# Designing an antibody Fv against ZapA

The target is cell division protein ZapA from Alphaproteobacteria: MSEVEVAINGRKYQIACDDGQEAHLNRLGEYVDRRVKELVTAVGQVGDSRLLVMVSLMIADELAESSSDSKPSTSEADLSVSSEQLEDRVSEIVDAAAARIEAATAGIAAKAVL

The starting Fv, with heavy (HC) and light (LC) chains each numbered sequentially: VH: QVQLVQSGAEVKKPGSSVKVSCKASGGSITNSIVSWVRQAPGQGLEWMGWILLLFDIENYAQKFQGRVIITADESSNTAYMELNSLKSEDTAVYYCAKRENKSERLYSIIFNQQLSIWGQGTMVTVSS VL: DIVLTQTPLSLPVSLGDQASISCRSSQSLADTIFQNDFHWYLQKPGQSPKLLIYKVSNRFSGVPDRFSGSGSGTDFTLKISRVEAEDLGVYFCSQTSGGNRATFGAGTKLELK

Structure prediction before any mutation:
Amino acid sequence: MSEVEVAINGRKYQIACDDGQEAHLNRLGEYVDRRVKELVTAVGQVGDSRLLVMVSLMIADELAESSSDSKPSTSEADLSVSSEQLEDRVSEIVDAAAARIEAATAGIAAKAVL
Amino acid sequence: QVQLVQSGAEVKKPGSSVKVSCKASGGSITNSIVSWVRQAPGQGLEWMGWILLLFDIENYAQKFQGRVIITADESSNTAYMELNSLKSEDTAVYYCAKRENKSERLYSIIFNQQLSIWGQGTMVTVSS
Amino acid sequence: DIVLTQTPLSLPVSLGDQASISCRSSQSLADTIFQNDFHWYLQKPGQSPKLLIYKVSNRFSGVPDRFSGSGSGTDFTLKISRVEAEDLGVYFCSQTSGGNRATFGAGTKLELK
Repeated sequence: MSEVEVAINGRKYQIACDDGQEAHLNRLGEYVDRRVKELVTAVGQVGDSRLLVMVSLMIADELAESSSDSKPSTSEADLSVSSEQLEDRVSEIVDAAAARIEAATAGIAAKAVL
Repeated sequence: QVQLVQSGAEVKKPGSSVKVSCKASGGSITNSIVSWVRQAPGQGLEWMGWILLLFDIENYAQKFQGRVIITADESSNTAYMELNSLKSEDTAVYYCAKRENKSERLYSIIFNQQLSIWGQGTMVTVSS
Repeated sequence: DIVLTQTPLSLPVSLGDQASISCRSSQSLADTIFQNDFHWYLQKPGQSPKLLIYKVSNRFSGVPDRFSGSGSGTDFTLKISRVEAEDLGVYFCSQTSGGNRATFGAGTKLELK
């Protein structure tokens, strides 16, 4: 059992992981942090909770777009490394997230301060 | 096909406030940035601020910080710009504008701000 | 606070002339996040501005192909291959960058000689 420190918008999180997963979690954390910094550049420091919700929706939207362009029944490249055993699960989550994002155009997120 | 219709012209005294409305039809204002831009007579365009109602966030030009309040109401599909402590230099046509957001992804909503849809403008005259 | 400098400020033409308008940015717009979020607008007398060209070179829907945009970094150009009467008005360049804050050039008035 190992730990990785992930920094998101200057806040540090300790995340437990299996031995050998440290580099993968570091790359995921760096990716999320980069996306949050892009959002901050565009909209400002609007609060960590709001920024994390926004980045989560944006990443889910991008995954939903990638899954929709790919055939649902086939293997897809994952975000960074091929890990085909999770592709079907990720595709299901991404499709559900995309549907929620499009439905939430009516404004569930418009007033959310989570 | 999205249209923005603004409230009518106003004449105001220095020190007072004005609130301009911008009603959208043919599409929602919730999932796109609505920007406010003004134009003094014979002058260029000046950005004032924007609102993104989807996430309840707004941003203002530093020049107007503390004097401008931009809001929006989803149920009436209307954005508002209120400018307080009016001065004669605030005499201008005030526009609301947004991008066309048909079938757009969140990235484009946040990062690509070509203003393809403009209201007709609201003349605000500040005189003693 | 990116400043856009348009030249010329007034451009007298005859119908059928080629016209060229320059816009120079005080900072490079090749930022990967906003990726040349640079646009051209036309404002005819008594009307709201209308989008002509978005993201440097893309013609907006309904814009005739006699309009073309080009440029990169700090230098951008709008060209009209053959000026028609409906093209007269004031042209503005615009960019959007940090904070989704827009700035506009001062405008170029395209007018008959």

All structures and outcomes here are computed predictions, not experimental measurements.

## The LC third loop and its HC neighbors

What happens when the starting design, our first reference, takes HC E104->G and LC N100->L? It ranks worse. LC L100 keeps the backbone-to-backbone hydrogen bond with target A42 and packs against that residue, but leucine cannot supply asparagine's side-chain hydrogen bond. The pose shifts, and LC G99 loses its backbone bond to target T41. HC 104 has no steady contact either way, though glycine could loosen its loop.

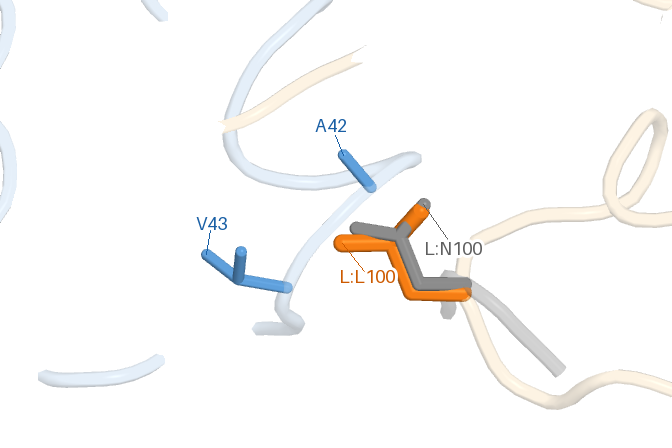
LC N100->L beside target A42 and V43, with the old side chain gray, the new one orange and target residues blue. Dashes in these pictures mark polar contacts in a single prediction; some don't hold up in repeat predictions, and the text doesn't count them.

How do HC L53->W, HC L54->I and HC F111->D fare together? They rank worse than the reference. HC 53 and 54 make no steady contact before or after. HC F111 packs against target E38, L39 and A42, and aspartate holds none of them, plausibly because a short acid suits neither a greasy patch nor a neighboring glutamate. In the shifted pose, HC I110 reaches target A42 while LC F34 leaves it.

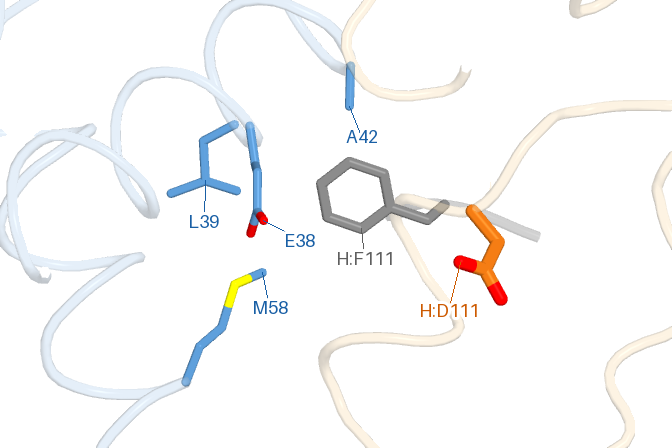
HC F111->D with target E38, L39, A42 and M58.

What about HC F111->I with LC N100->Y? This trial also ranks worse. HC I111 only grazes target E38 and A42, suggesting that hydrophobicity without the ring's reach is not enough. LC Y100 lies against target A42, V43 and G44 but gives up both hydrogen bonds to A42. The pose moves, bringing new contacts from HC N59 and Y107, while LC I33 and G99 let go of target T41.

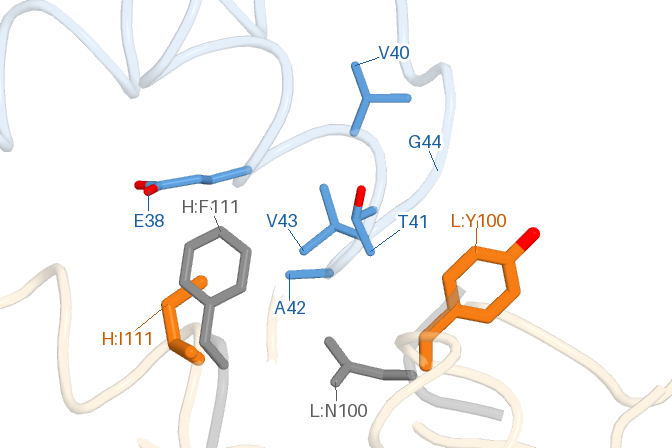
LC N100->Y and HC F111->I near target E38 and V40 through G44, with the old binder laid onto the new pose.

What do HC Y107->K and LC G99->D do? The ranking is about the same, so the reference stays. HC Y107 only brushes target R35 and M58, and lysine puts a like charge near R35. As the pose shifts, LC 99 and N100 lose their backbone-to-backbone bonds to target T41 and A42, and LC I33 leaves T41. The contacts do not explain why this costs so little.

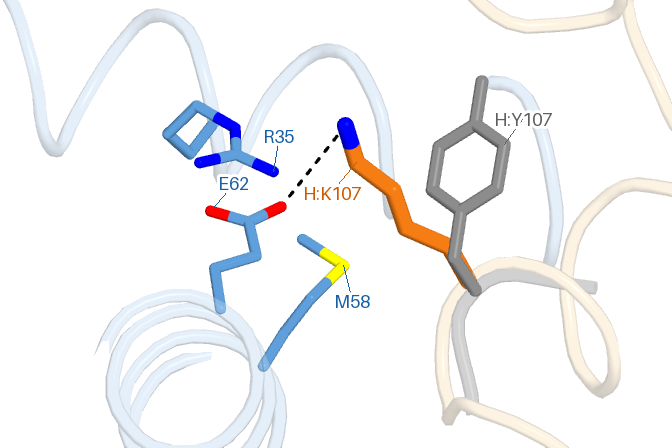
HC Y107->K near target R35, M58 and E62, with the old binder laid onto the new pose.

## The target's acidic patch

How does the design respond to HC R105->P and HC L106->D? It ranks far worse, and no pose can be predicted with confidence. In the reference, HC R105 forms salt bridges with target D61 and E65, while HC L106 packs against target L57 and D61 and hydrogen-bonds to D61 through its backbone. Proline removes the positive charge and constrains the loop, and aspartate brings an acid toward acids. Either could be responsible.

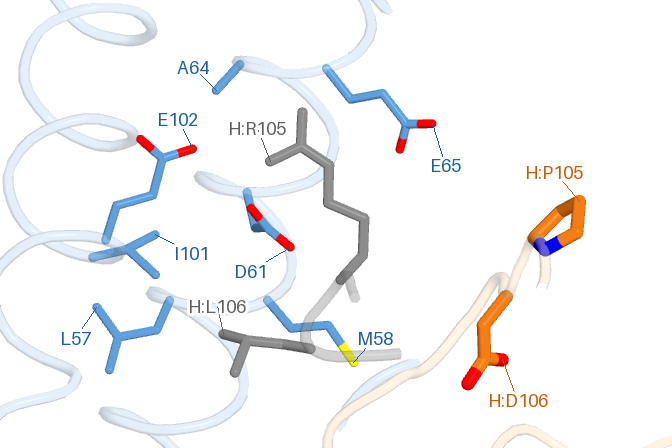
HC L106->D and R105->P laid onto the earlier pose, with target L57, M58, D61, A64, E65, I101 and E102.

## The first loops of both chains

Where do LC I33->P and LC F34->L leave the design? It ranks better and becomes the reference. LC P33 keeps the packing against target T41 but not E38, and LC L34 covers target T41 and A42 as phenylalanine did. Elsewhere, HC N59 gains a hydrogen bond to the backbone of target V43 and HC F111 reaches target M58, although LC N100 loses its backbone-to-backbone bond with target A42. A stiffer, slimmer loop may let the Fv seat better.

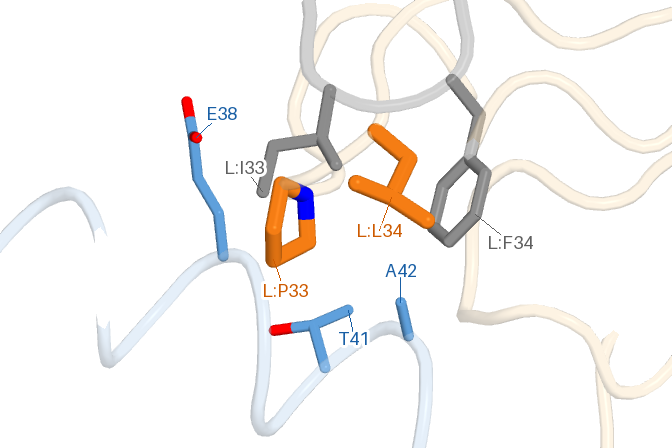
LC F34->L and I33->P with target E38, T41 and A42.

What follows from adding HC N31->R and HC R99->N? The pair ranks better and is carried forward. Neither position has steady target contact before or after, yet LC N100 regains its backbone bond with target A42 and packs against target V43. The effect is presumably indirect, perhaps through loop shape, and cannot be assigned to one substitution.

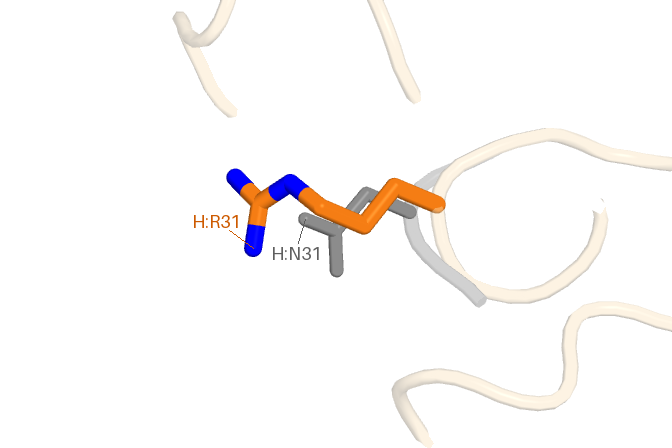
HC N31->R, with no target residue close enough to draw.

## Around the target's 35–43 helix

What is the effect of HC I110->L with LC G98->V? The variant ranks worse. HC I110 packs against target L39 and M58 in the reference, whereas leucine meets target M54 instead, so the position of the side-chain branch may matter. LC 98 remains marginal, skimming target T41 and now V40. HC Y107 gains a hydrogen bond to target E38, but HC I57, N59 and L106 lose contacts with target M54, V43 and M58, respectively.

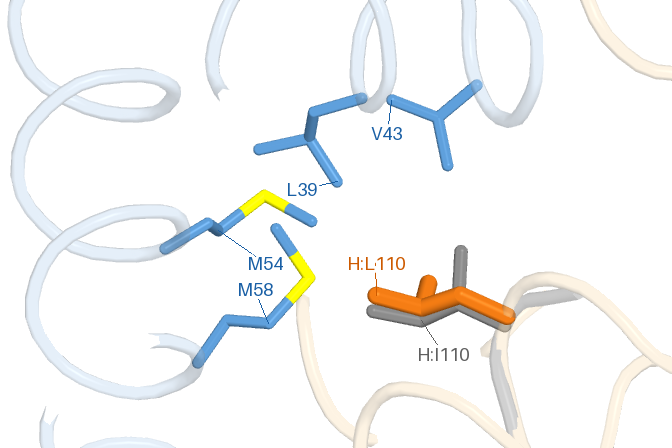
HC I110->L among target L39, V43, M54 and M58, with the old binder laid onto the new pose.

How does the pair HC Q113->T and HC Q114->E compare? It ranks level with the reference and is not kept. The shorter threonine drops the hydrogen bond from HC Q113 to the backbone of target A42, and HC 114 has no steady contact in either form. HC I57 also leaves target M54, and LC N100 loses its backbone bond to target A42. These contacts appear individually dispensable.

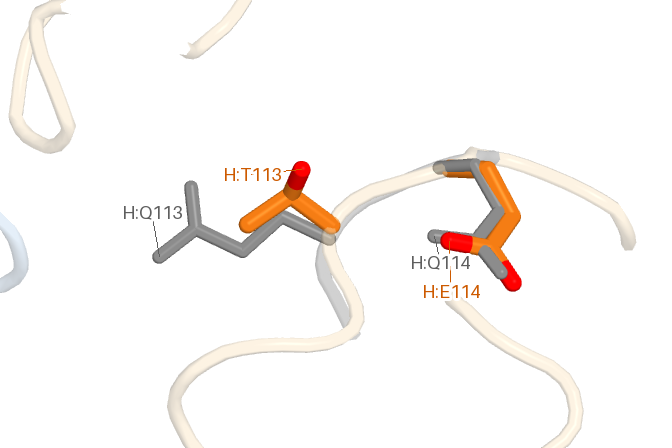
HC Q113->T and Q114->E, with the old binder laid onto the new pose and no target residue close enough to draw.

What comes of HC E104->K and LC P33->R? The ranking hardly moves, leaving the reference in place. LC P33 by now packs against target K37, E38 and T41. Arginine keeps only E38, adding a salt bridge there but approaching the like charge of target R35, so gain and cost may cancel. HC K104 merely grazes target S91, and LC L34 and N100 each lose a contact with target A42.

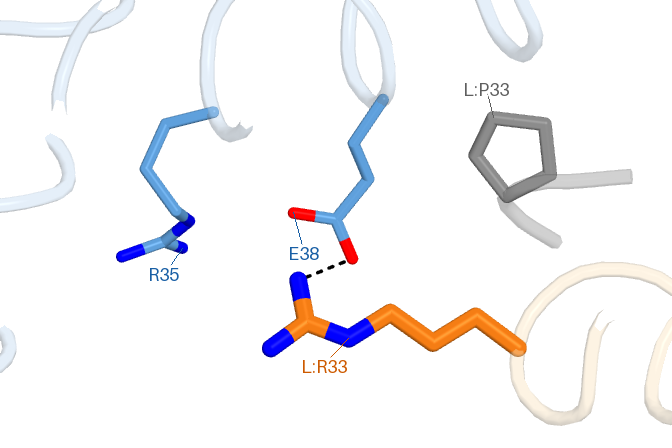
LC P33->R near target R35 and E38, with the old binder laid onto the new pose.

## The HC second loop and the target's hydrophobic surface

What happens with HC F55->K and HC Q113->N? This trial ranks far worse and yields no reliable pose. HC F55 rests on target M54 in the reference, a nonpolar setting ill suited to lysine's charge. Asparagine may be too short for the bond from HC 113 to target A42, but threonine lost that bond at little cost. That makes lysine the likelier cause, though it is not tested alone.

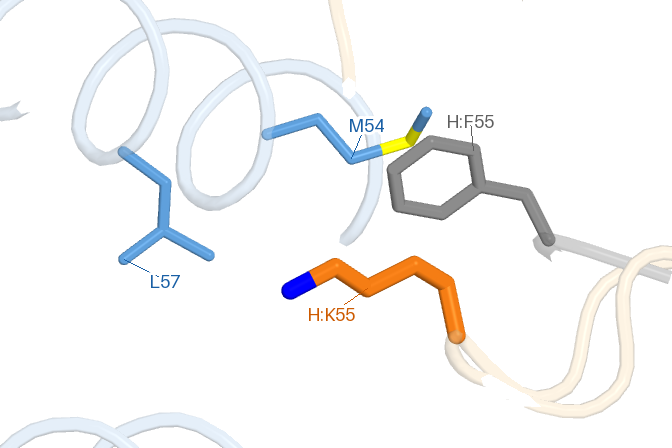
HC F55->K with target M54 and L57.

How do HC N59->G and LC L34->Q perform? They rank about the same and are left behind. Glycine removes the hydrogen bond from HC 59 to the backbone of target V43. LC Q34 trades packing on target T41 and A42 for hydrogen bonds to T41 and the backbone of target E38. HC Y107 also engages target E38, while LC N100 loses its backbone bond to target A42. The new contacts may offset the losses.

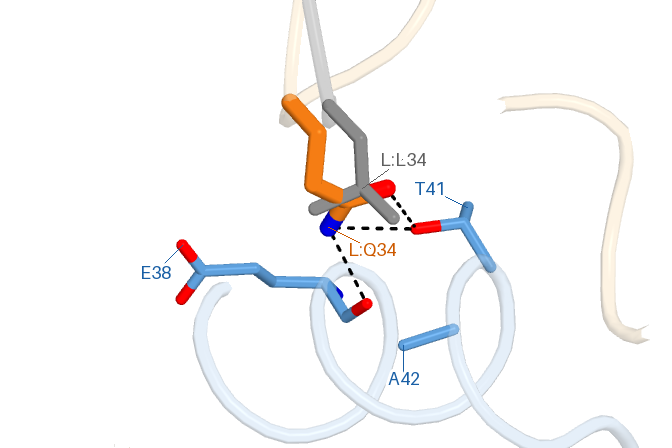
LC L34->Q with target E38, T41 and A42, with the old binder laid onto the new pose.

## Where the HC and LC loops meet

What is the result of HC I110->T and LC L34->E? The design ranks far worse, with no trustworthy pose. Threonine puts a smaller, polar group where HC I110 meets target L39 and M58. Glutamate replaces the packing of LC L34 on target T41 and A42 with a charge near target E38. Since glutamine is tolerated at LC 34, any harm there probably comes from charge rather than polarity.

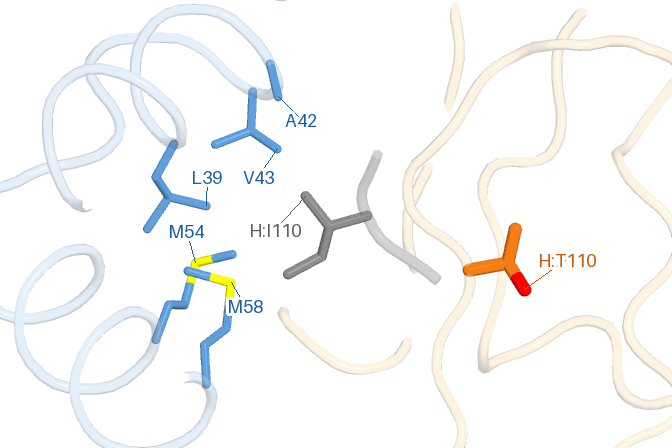
HC I110->T laid onto the earlier pose, with target L39, A42, V43, M54 and M58.

What do HC N112->D, LC Q35->A and LC G98->L bring? Together they rank better and become the reference. HC 112 and LC 35 have no steady target contact before or after, and LC L98 only brushes target T41, as glycine did. The contacts do not account for the gain.

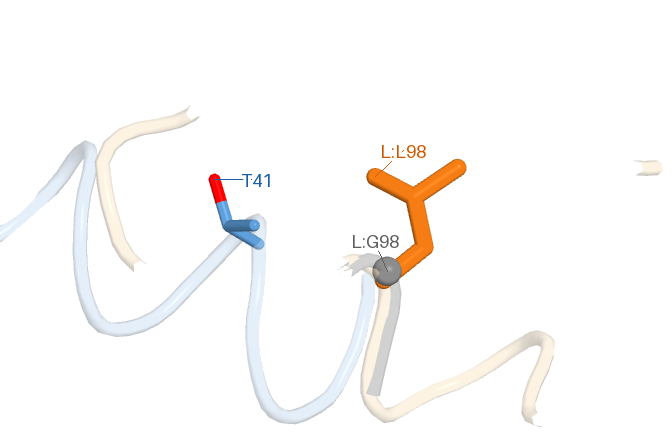
LC G98->L near target T41, with the old binder laid onto the new pose.

## What the predictions favor against ZapA

The best design carries HC N31->R, R99->N and N112->D with LC I33->P, F34->L, Q35->A and G98->L. It ranks far better than the start, and its interface is predicted with confidence.

Its sequence is: VH: QVQLVQSGAEVKKPGSSVKVSCKASGGSITRSIVSWVRQAPGQGLEWMGWILLLFDIENYAQKFQGRVIITADESSNTAYMELNSLKSEDTAVYYCAKNENKSERLYSIIFDQQLSIWGQGTMVTVSS VL: DIVLTQTPLSLPVSLGDQASISCRSSQSLADTPLANDFHWYLQKPGQSPKLLIYKVSNRFSGVPDRFSGSGSGTDFTLKISRVEAEDLGVYFCSQTSLGNRATFGAGTKLELK

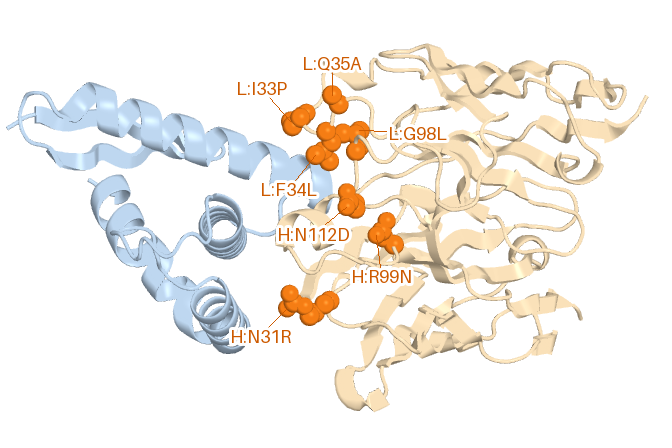
The whole final complex, with the target pale blue, the binder pale orange and side chains that differ from the start as orange spheres.

The predictions favor nonpolar side chains over target L39, A42, V43, M54, L57 and M58: aromatic rings at HC 55 and 111, isoleucine at HC 110 and leucine at HC 106. HC W50 and I57, never varied, cover target V43. Arginine at HC 105 complements target D61 and E65.

Along target T41 and A42, the preferred arrangement is proline and leucine at LC 33 and 34, with asparagine at LC 100. Neutral glutamine also seems acceptable at LC 34, and the hydrogen bonds from HC N59 and Q113 look optional. Positions with little or no target contact are worth exploring, since two of the three gains arise there.

Because substitutions always come in groups, the warnings are inferences. The predictions argue against charge at HC 55, acids at HC 106, HC 111 or LC 34, proline at HC 105, reshaping HC I110 or F111, and bulky hydrophobic side chains at LC 100.